Minibinder substitutions against a DUF7053 protein

This site asks a binder to cover exposed leucine, methionine and valine side chains while accommodating the charged residues and backbone polar groups beside them. The target is a DUF7053 domain-containing protein from Sordariomycetidae, and the binder is a helical miniprotein of 66 residues. All structures are computed, and each outcome comes from comparing predicted interfaces rather than from measurement.

Target sequence: MSSILNGTANVLHKTKLPAGATREQGVAMLHDHAFYLSCDPHLVKQSELKPDDARVKDAAPPPPPERVASAAVAGRARRFYEVHDLVHNLPGGLWDSNVVSTNEITDIEAGLFVRIRSPMAVVMDTFWEIRAVEGEEGAWELVEEITISASRLIVGLVKSLCEGGWEKIHEKMMERLKAELAAKKAAA

Starting binder: DDDDEDRRLLERLFRALYRLARFLNKDDPEEARSIVSRYLKEVKDNPDILKEFSREDLEELLDEFR

Modelled complex:
Amino acid sequence: MSSILNGTANVLHKTKLPAGATREQGVAMLHDHAFYLSCDPHLVKQSELKPDDARVKDAAPPPPPERVASAAVAGRARRFYEVHDLVHNLPGGLWDSNVVSTNEITDIEAGLFVRIRSPMAVVMDTFWEIRAVEGEEGAWELVEEITISASRLIVGLVKSLCEGGWEKIHEKMMERLKAELAAKKAAA
Amino acid sequence: DDDDEDRRLLERLFRALYRLARFLNKDDPEEARSIVSRYLKEVKDNPDILKEFSREDLEELLDEFR
């Protein structure tokens, strides 16, 4: 598919962190790649690809957006994961799909950058950041900012699909932070 | 004929889009199906949407696993 047939779209989701959660806890959670990947409800397996893997060569261009270079944690190179999802398109196993995607992940100061290369040449660049809530001292929010690149034929559809179905992923992240807070309180 | 080939290609596109939809909208299968169905109806009702794309372009888009 040539680049002249591609379009872009943007999606934004925000979720408040639990009361008492710190920015540092949210960022540390996002830097936990195994946990991040486990938030995908369809995940069957994931594996990190070594830097010299041919699949890394194939997936590495283009470089991440310039914003990533500015924000990247010093000394932490981007890492590549092959992700296998089992998607039930119909109940009872009547139509199951195995979906393979490549996740390029870079730790950034405020959280995480992830590039997902998906079927039908869909590419999603996502910034996951912990940001202060404006006007609320000590309150933090998780911000998920997605830029979609795909064929002009489907990019609007992909945008619509990404605008829903995100809540349970954010809920898993909030439950992890609540569990950490509860554990900290019990130890005190 | 060409009409039958176009219909079969559209059916392949529709099936691929339903598969993609469940991958992208991870926790609401009824919403995902509704979104794809509306999109597919729009394409069926406005076939000019497809005129910018050759059969080769659509075949390439459908090649999900090379």

Target residues are labelled as such; all others belong to the binder.

Design 1. A to Y at position 21 with A to R at position 32 is called far worse than the start in predicted binding. A21 rests against target L161, which A32 also grazes, and the variant cannot be placed reliably. Larger side chains probably crowd this close approach, though either could be responsible.

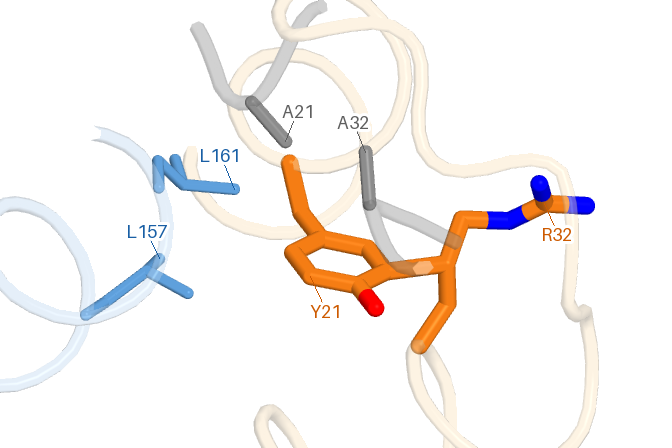
Positions 21 (A to Y) and 32 (A to R), with old side chains gray, new ones orange, and target L157 and L161 blue. Each close-up shows one of several predicted models, with close polar atoms joined by dashes; the text counts only contacts that most of the models share.

Design 2. For L to V at position 13 with L to G at position 24, the predicted effect on binding is strongly unfavorable. No dependable complex emerges. L13 only brushes the target, whereas L24 covers target M124, V158 and L161, so emptying that hydrophobic patch is the likelier cause.

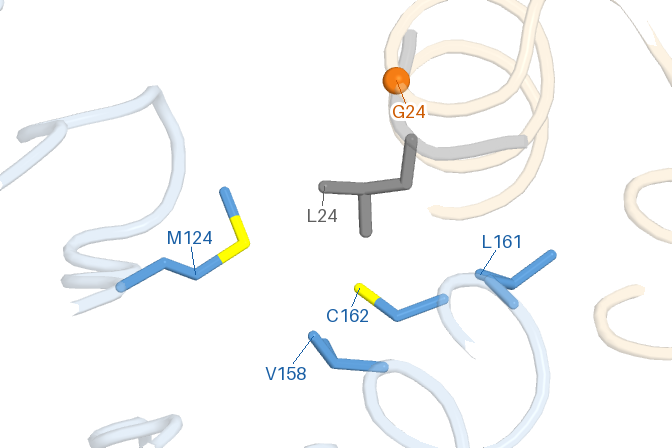
L to G at position 24, overlaid on the earlier pose beside target M124, V158 and L161.

Design 3. R to Y at position 22 with F to Y at position 23 is a predicted improvement on the running best. Y22 lies against target V87 and N89, giving up a backbone hydrogen bond to target H42. Y23 keeps the ring contacts with target D85, V99 and S118 and adds a hydrogen bond to that serine. A hydroxyl plausibly suits this partly polar pocket, though neither substitution is tested alone. Both carry forward.

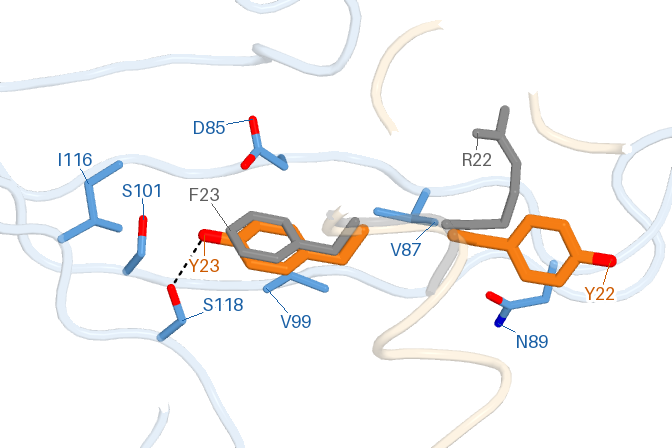
Positions 22 (R to Y) and 23 (F to Y), with target V87, N89 and S118.

Design 4. Given E to D at position 60 and E to R at position 64, the binder is expected to bind far worse. Position 60 contributes little contact either way. E64 hydrogen-bonds to the backbone of target M120 and A121, while R64 bonds only through its own backbone, to target M120. This loop may prefer a carboxylate, which can accept hydrogen bonds from backbone amides.

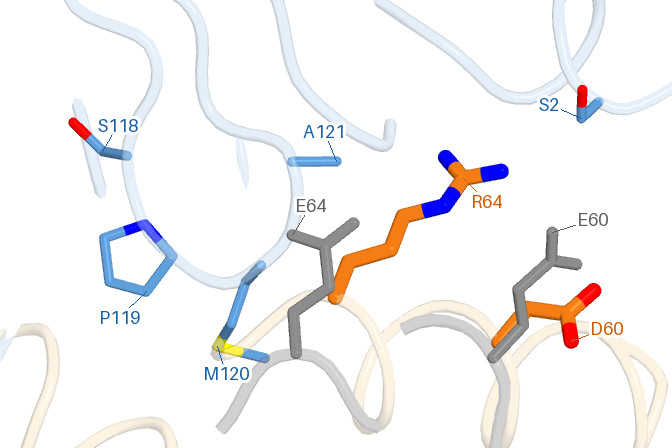
Positions 60 (E to D) and 64 (E to R), with target S2, M120 and A121.

Design 5. F to M at position 53 with D to L at position 57, against the running best, is predicted weaker. F53 spans target I4 and L153; M53 retains only the latter. L57 reaches both, but V36 and L50 lose their target contacts, so the added leucine apparently fails to compensate.

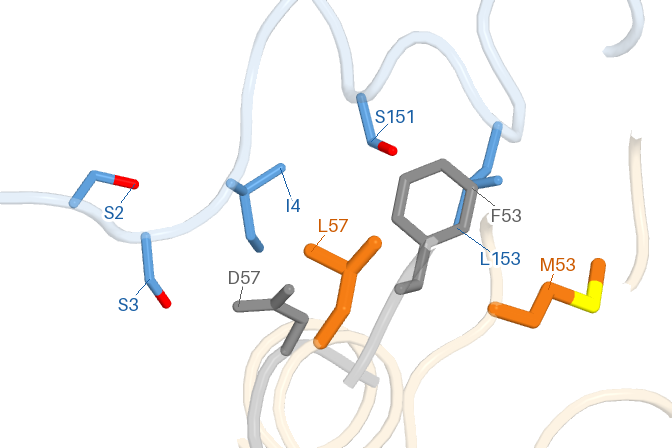
Positions 53 (F to M) and 57 (D to L), with target I4 and L153.

Design 6. Under evaluation are R to W at position 15 and Y to V at position 39, and the result is a far looser predicted binder. Its placement is uncertain. Previously R15 meets target W95, while Y39 lies on target L157 and hydrogen-bonds to the backbone of target L153. Valine lacks that reach and hydroxyl, although the bulky tryptophan may also interfere.

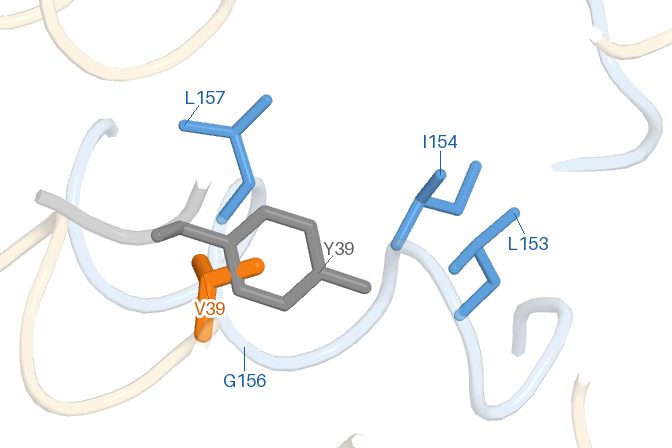
Y to V at position 39, with target L153 and L157.

Design 7. K to R at position 26 with L to F at position 61 is called far worse in predicted binding. K26 forms salt bridges with target D40 and D85; R26 pairs with target E144 instead. F61 keeps the leucine's contacts and adds target I154. This suggests that the exact placement of the positive charge matters.

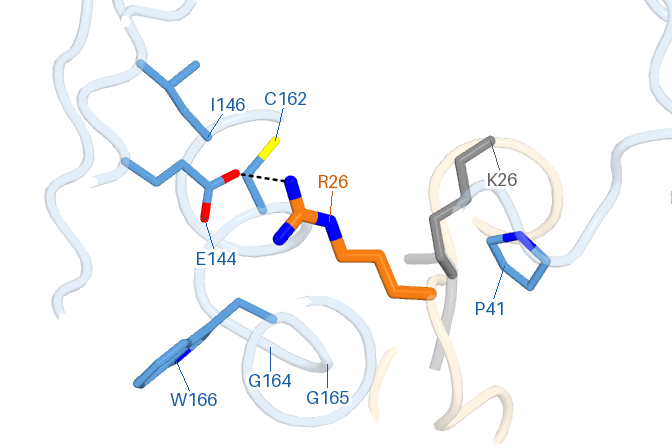
K to R at position 26, with target E144, G165 and W166.

Design 8. For D to Q at position 27 with L to F at position 62, the computed effect on binding is unfavorable. Q27 trades a salt bridge with target K168 for a hydrogen bond to the backbone of target G165, and F62 finds no lasting partner. The lost attraction may outweigh any relief from repulsion by target E167.

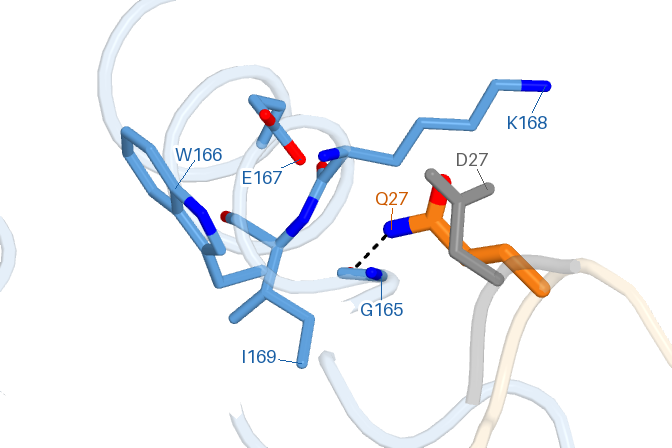
D to Q at position 27, with target G165, E167 and K168.

Design 9. R to Y at position 19 with K to Y at position 26 is a large predicted regression. Y26 touches target P41, H42 and I169 but cannot form the lysine's salt bridges, probably a major cost. Hydrogen bonds also disappear from position 19 to the backbone of target N98 and from Y23 to target S118.

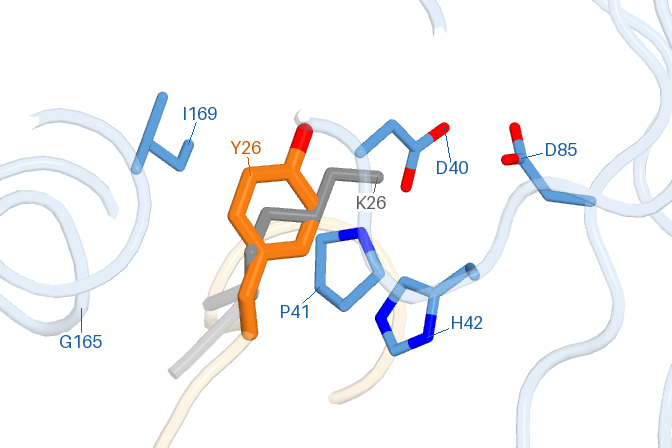
K to Y at position 26, with target D40, H42 and D85.

Design 10. Given E to Q at position 52 and E to D at position 64, the binder is expected to bind better. Q52 only skims target R152. D64 keeps the hydrogen bonds to the backbone of target M120 and A121 and adds contact with target P119, while R19 gains contact with target W95 and a hydrogen bond to target S97. The shorter acid may fit the loop more snugly, but the gain belongs to the pair. Both carry forward.

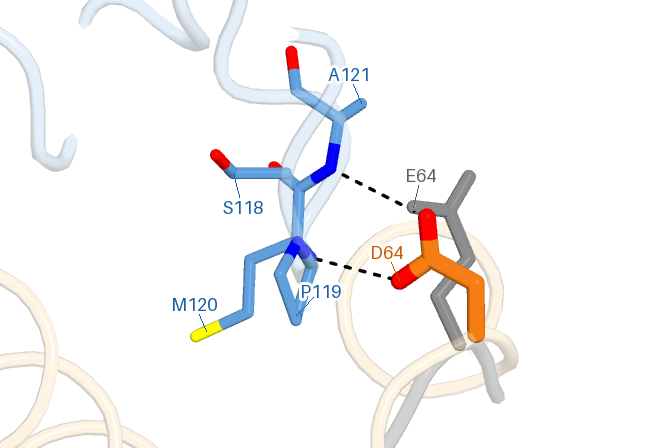
E to D at position 64, with target P119, M120 and A121.

Design 11. D to E at position 27 with S to Y at position 54, against the running best, is predicted far weaker. No reliable binding arrangement is found. Glutamate preserves the charge with which D27 pairs with target K168, and S54 has no consistent target contact, so the contacts leave this loss unexplained.

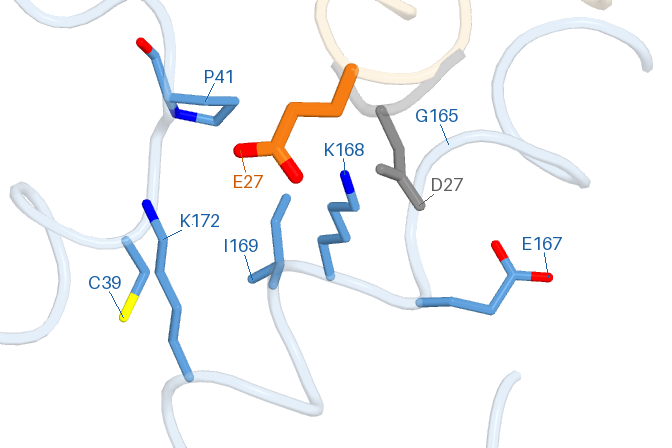
D to E at position 27, overlaid on the earlier pose beside target E167 and K168.

Design 12. Under evaluation are L to H at position 17 and D to P at position 27, and the result is a far looser predicted binder. The complex cannot be modelled with confidence. Histidine brings polarity where L17 meets target M120 and L157, while proline removes the charge facing target K168 and constrains the binder's loop. Either could be costly.

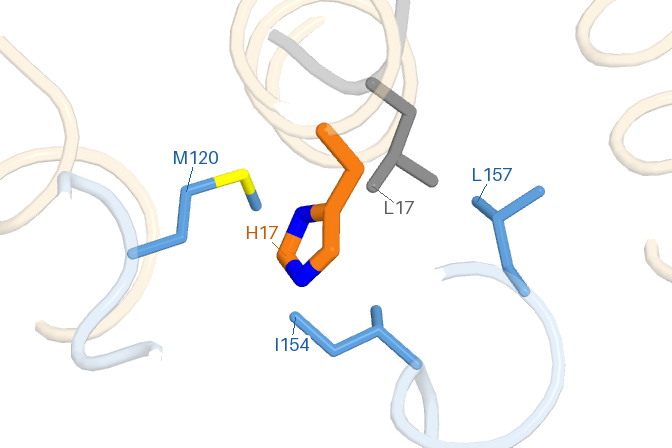
L to H at position 17, overlaid on the earlier pose beside target M120 and L157.

Design 13. R to N at position 15 with K to S at position 26 is called worse in predicted binding. N15 hardly reaches target W95, and S26 touches target H42 without bridging to target D40 and D85. Arginine, tyrosine and serine all lose those bridges in poorer designs, which points to lysine, although each comes with another substitution.

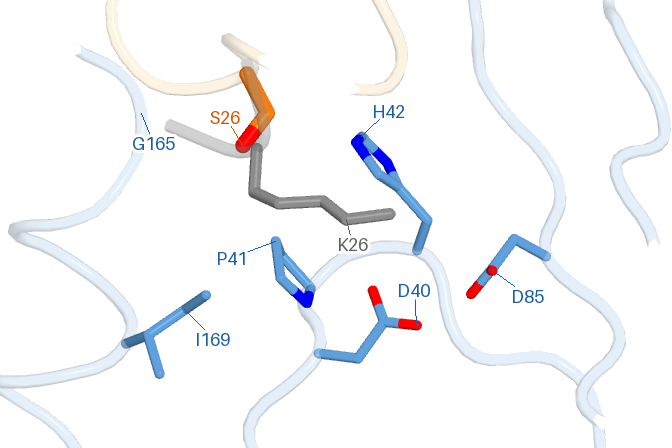
K to S at position 26, with target D40, H42 and D85.

Design 14. For R to S at position 19 with R to L at position 66, the predicted effect on binding is essentially null. S19 gives up target W95 but hydrogen-bonds to target N89 and S97, perhaps an even exchange. L66 just grazes target N98. Neither substitution is kept.

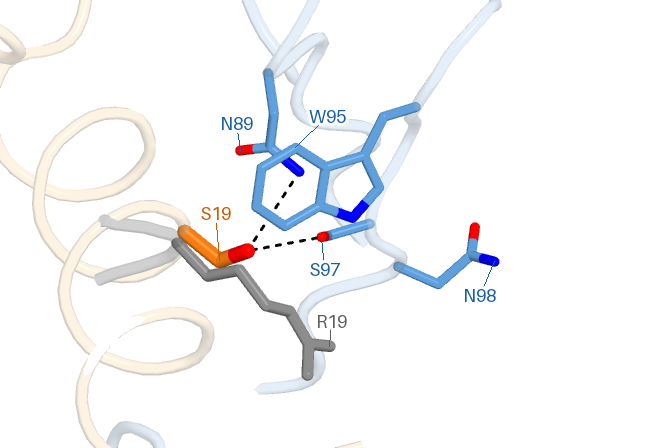
R to S at position 19, with target N89, W95 and S97.

Design 15. L to Q at position 24 with D to N at position 57 is a predicted regression. Q24 retains target L161 but loses target M124 and V158, and Y23 loses its hydrogen bond. N57 picks up target L5. A polar amide at position 24 seems poorly matched to its hydrophobic surroundings.

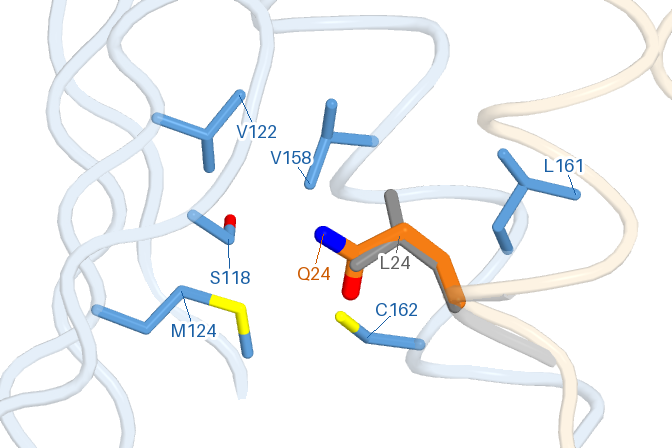
L to Q at position 24, with target M124, V158 and L161.

Design 16. Given A to G at position 21 and L to I at position 24, the binder is expected to bind about the same. G21 has less contact with target L161, which N25 now meets. I24 keeps target V158 and L161 and exchanges target M124 for target C162. Similar hydrophobic bulk apparently suffices here. The running best stands.

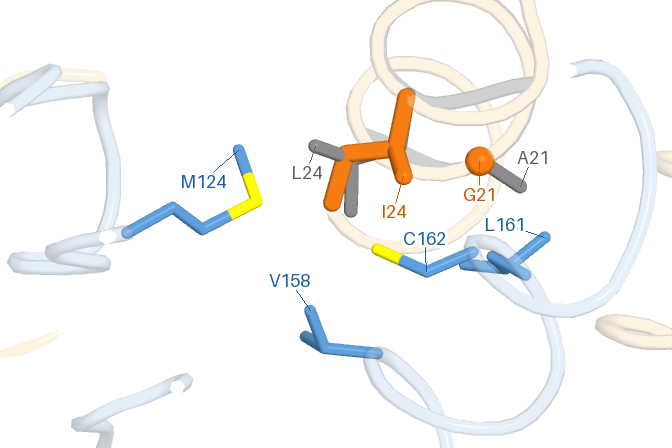
Positions 21 (A to G) and 24 (L to I), with target V158, L161 and C162.

Design 17. L to T at position 20 with L to Y at position 61, against the running best, is predicted far weaker. L20 sits against target M120 and V122, whereas T20 scarcely reaches the surface. Y61 adds target I4 and L5 and a hydrogen bond to the backbone of target M120, but R19 loses its partners. Peripheral gains seemingly cannot replace central hydrophobic packing.

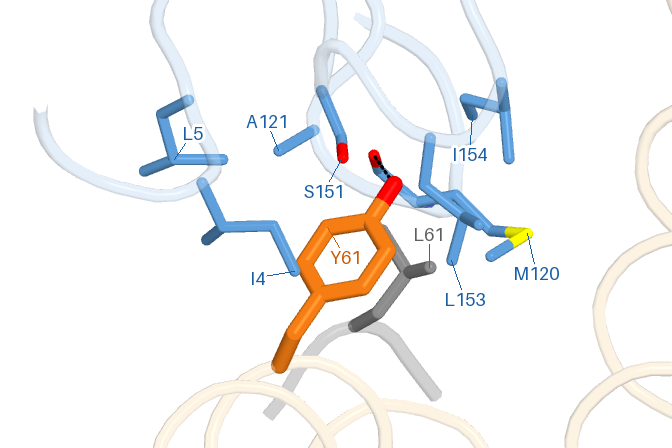
L to Y at position 61, with target I4, L5 and M120.

Design 18. Under evaluation are Y to F at position 23 and N to V at position 25, and the result is a far looser predicted binder. F23 keeps target D85, V87 and V99 but loses the hydrogen bond to target S118. V25 settles against target L161 and G164, while D27, V36 and D64 shed contacts. Together with design 3, this suggests that the hydroxyl matters, though valine may also disturb the binder's loop.

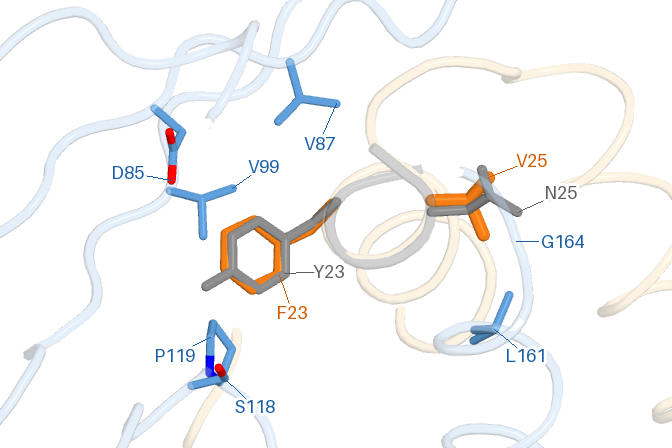
Positions 23 (Y to F) and 25 (N to V), with target S118, L161 and G164.

The overall best is design 10, which has a confidently modelled interface and is predicted to bind far better than the start. It carries R to Y at position 22, F to Y at position 23, E to Q at position 52 and E to D at position 64.

Final binder: DDDDEDRRLLERLFRALYRLAYYLNKDDPEEARSIVSRYLKEVKDNPDILKQFSREDLEELLDDFR

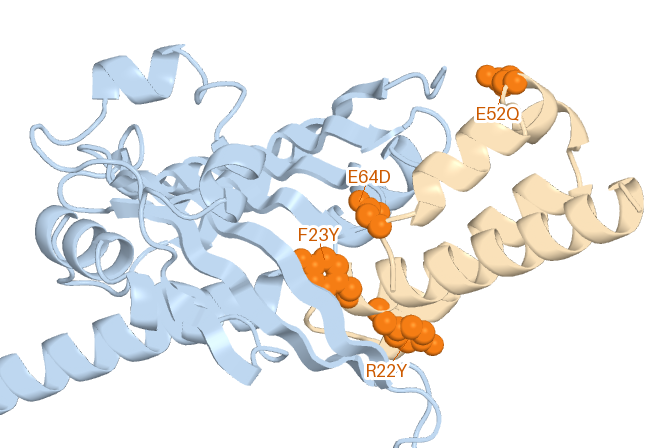
The final complex, with the target pale blue, the binder pale orange and the substituted side chains as orange spheres.

The predictions favor a hydrophobic face on the first helix: leucines at positions 17 and 20 around target M120, a small residue at 21, and leucine or isoleucine at 24 against target V158 and L161. Aromatic Y39 and F53 extend the interface along target L153 and L157.

Around that face, they favor precisely placed polar groups: tyrosine at 23 for target S118, accompanied by Y22; lysine at 26 for target D40 and D85; aspartate at 27 for target K168; and an acid at 64 for the backbone of target M120 and A121. Position 19 appears to accept arginine or serine. Because substitutions come in pairs, these individual preferences remain inferences. The predictions argue against bulk at 21, polar or undersized residues on the hydrophobic face, and trading an established salt bridge or hydrogen bond for extra packing.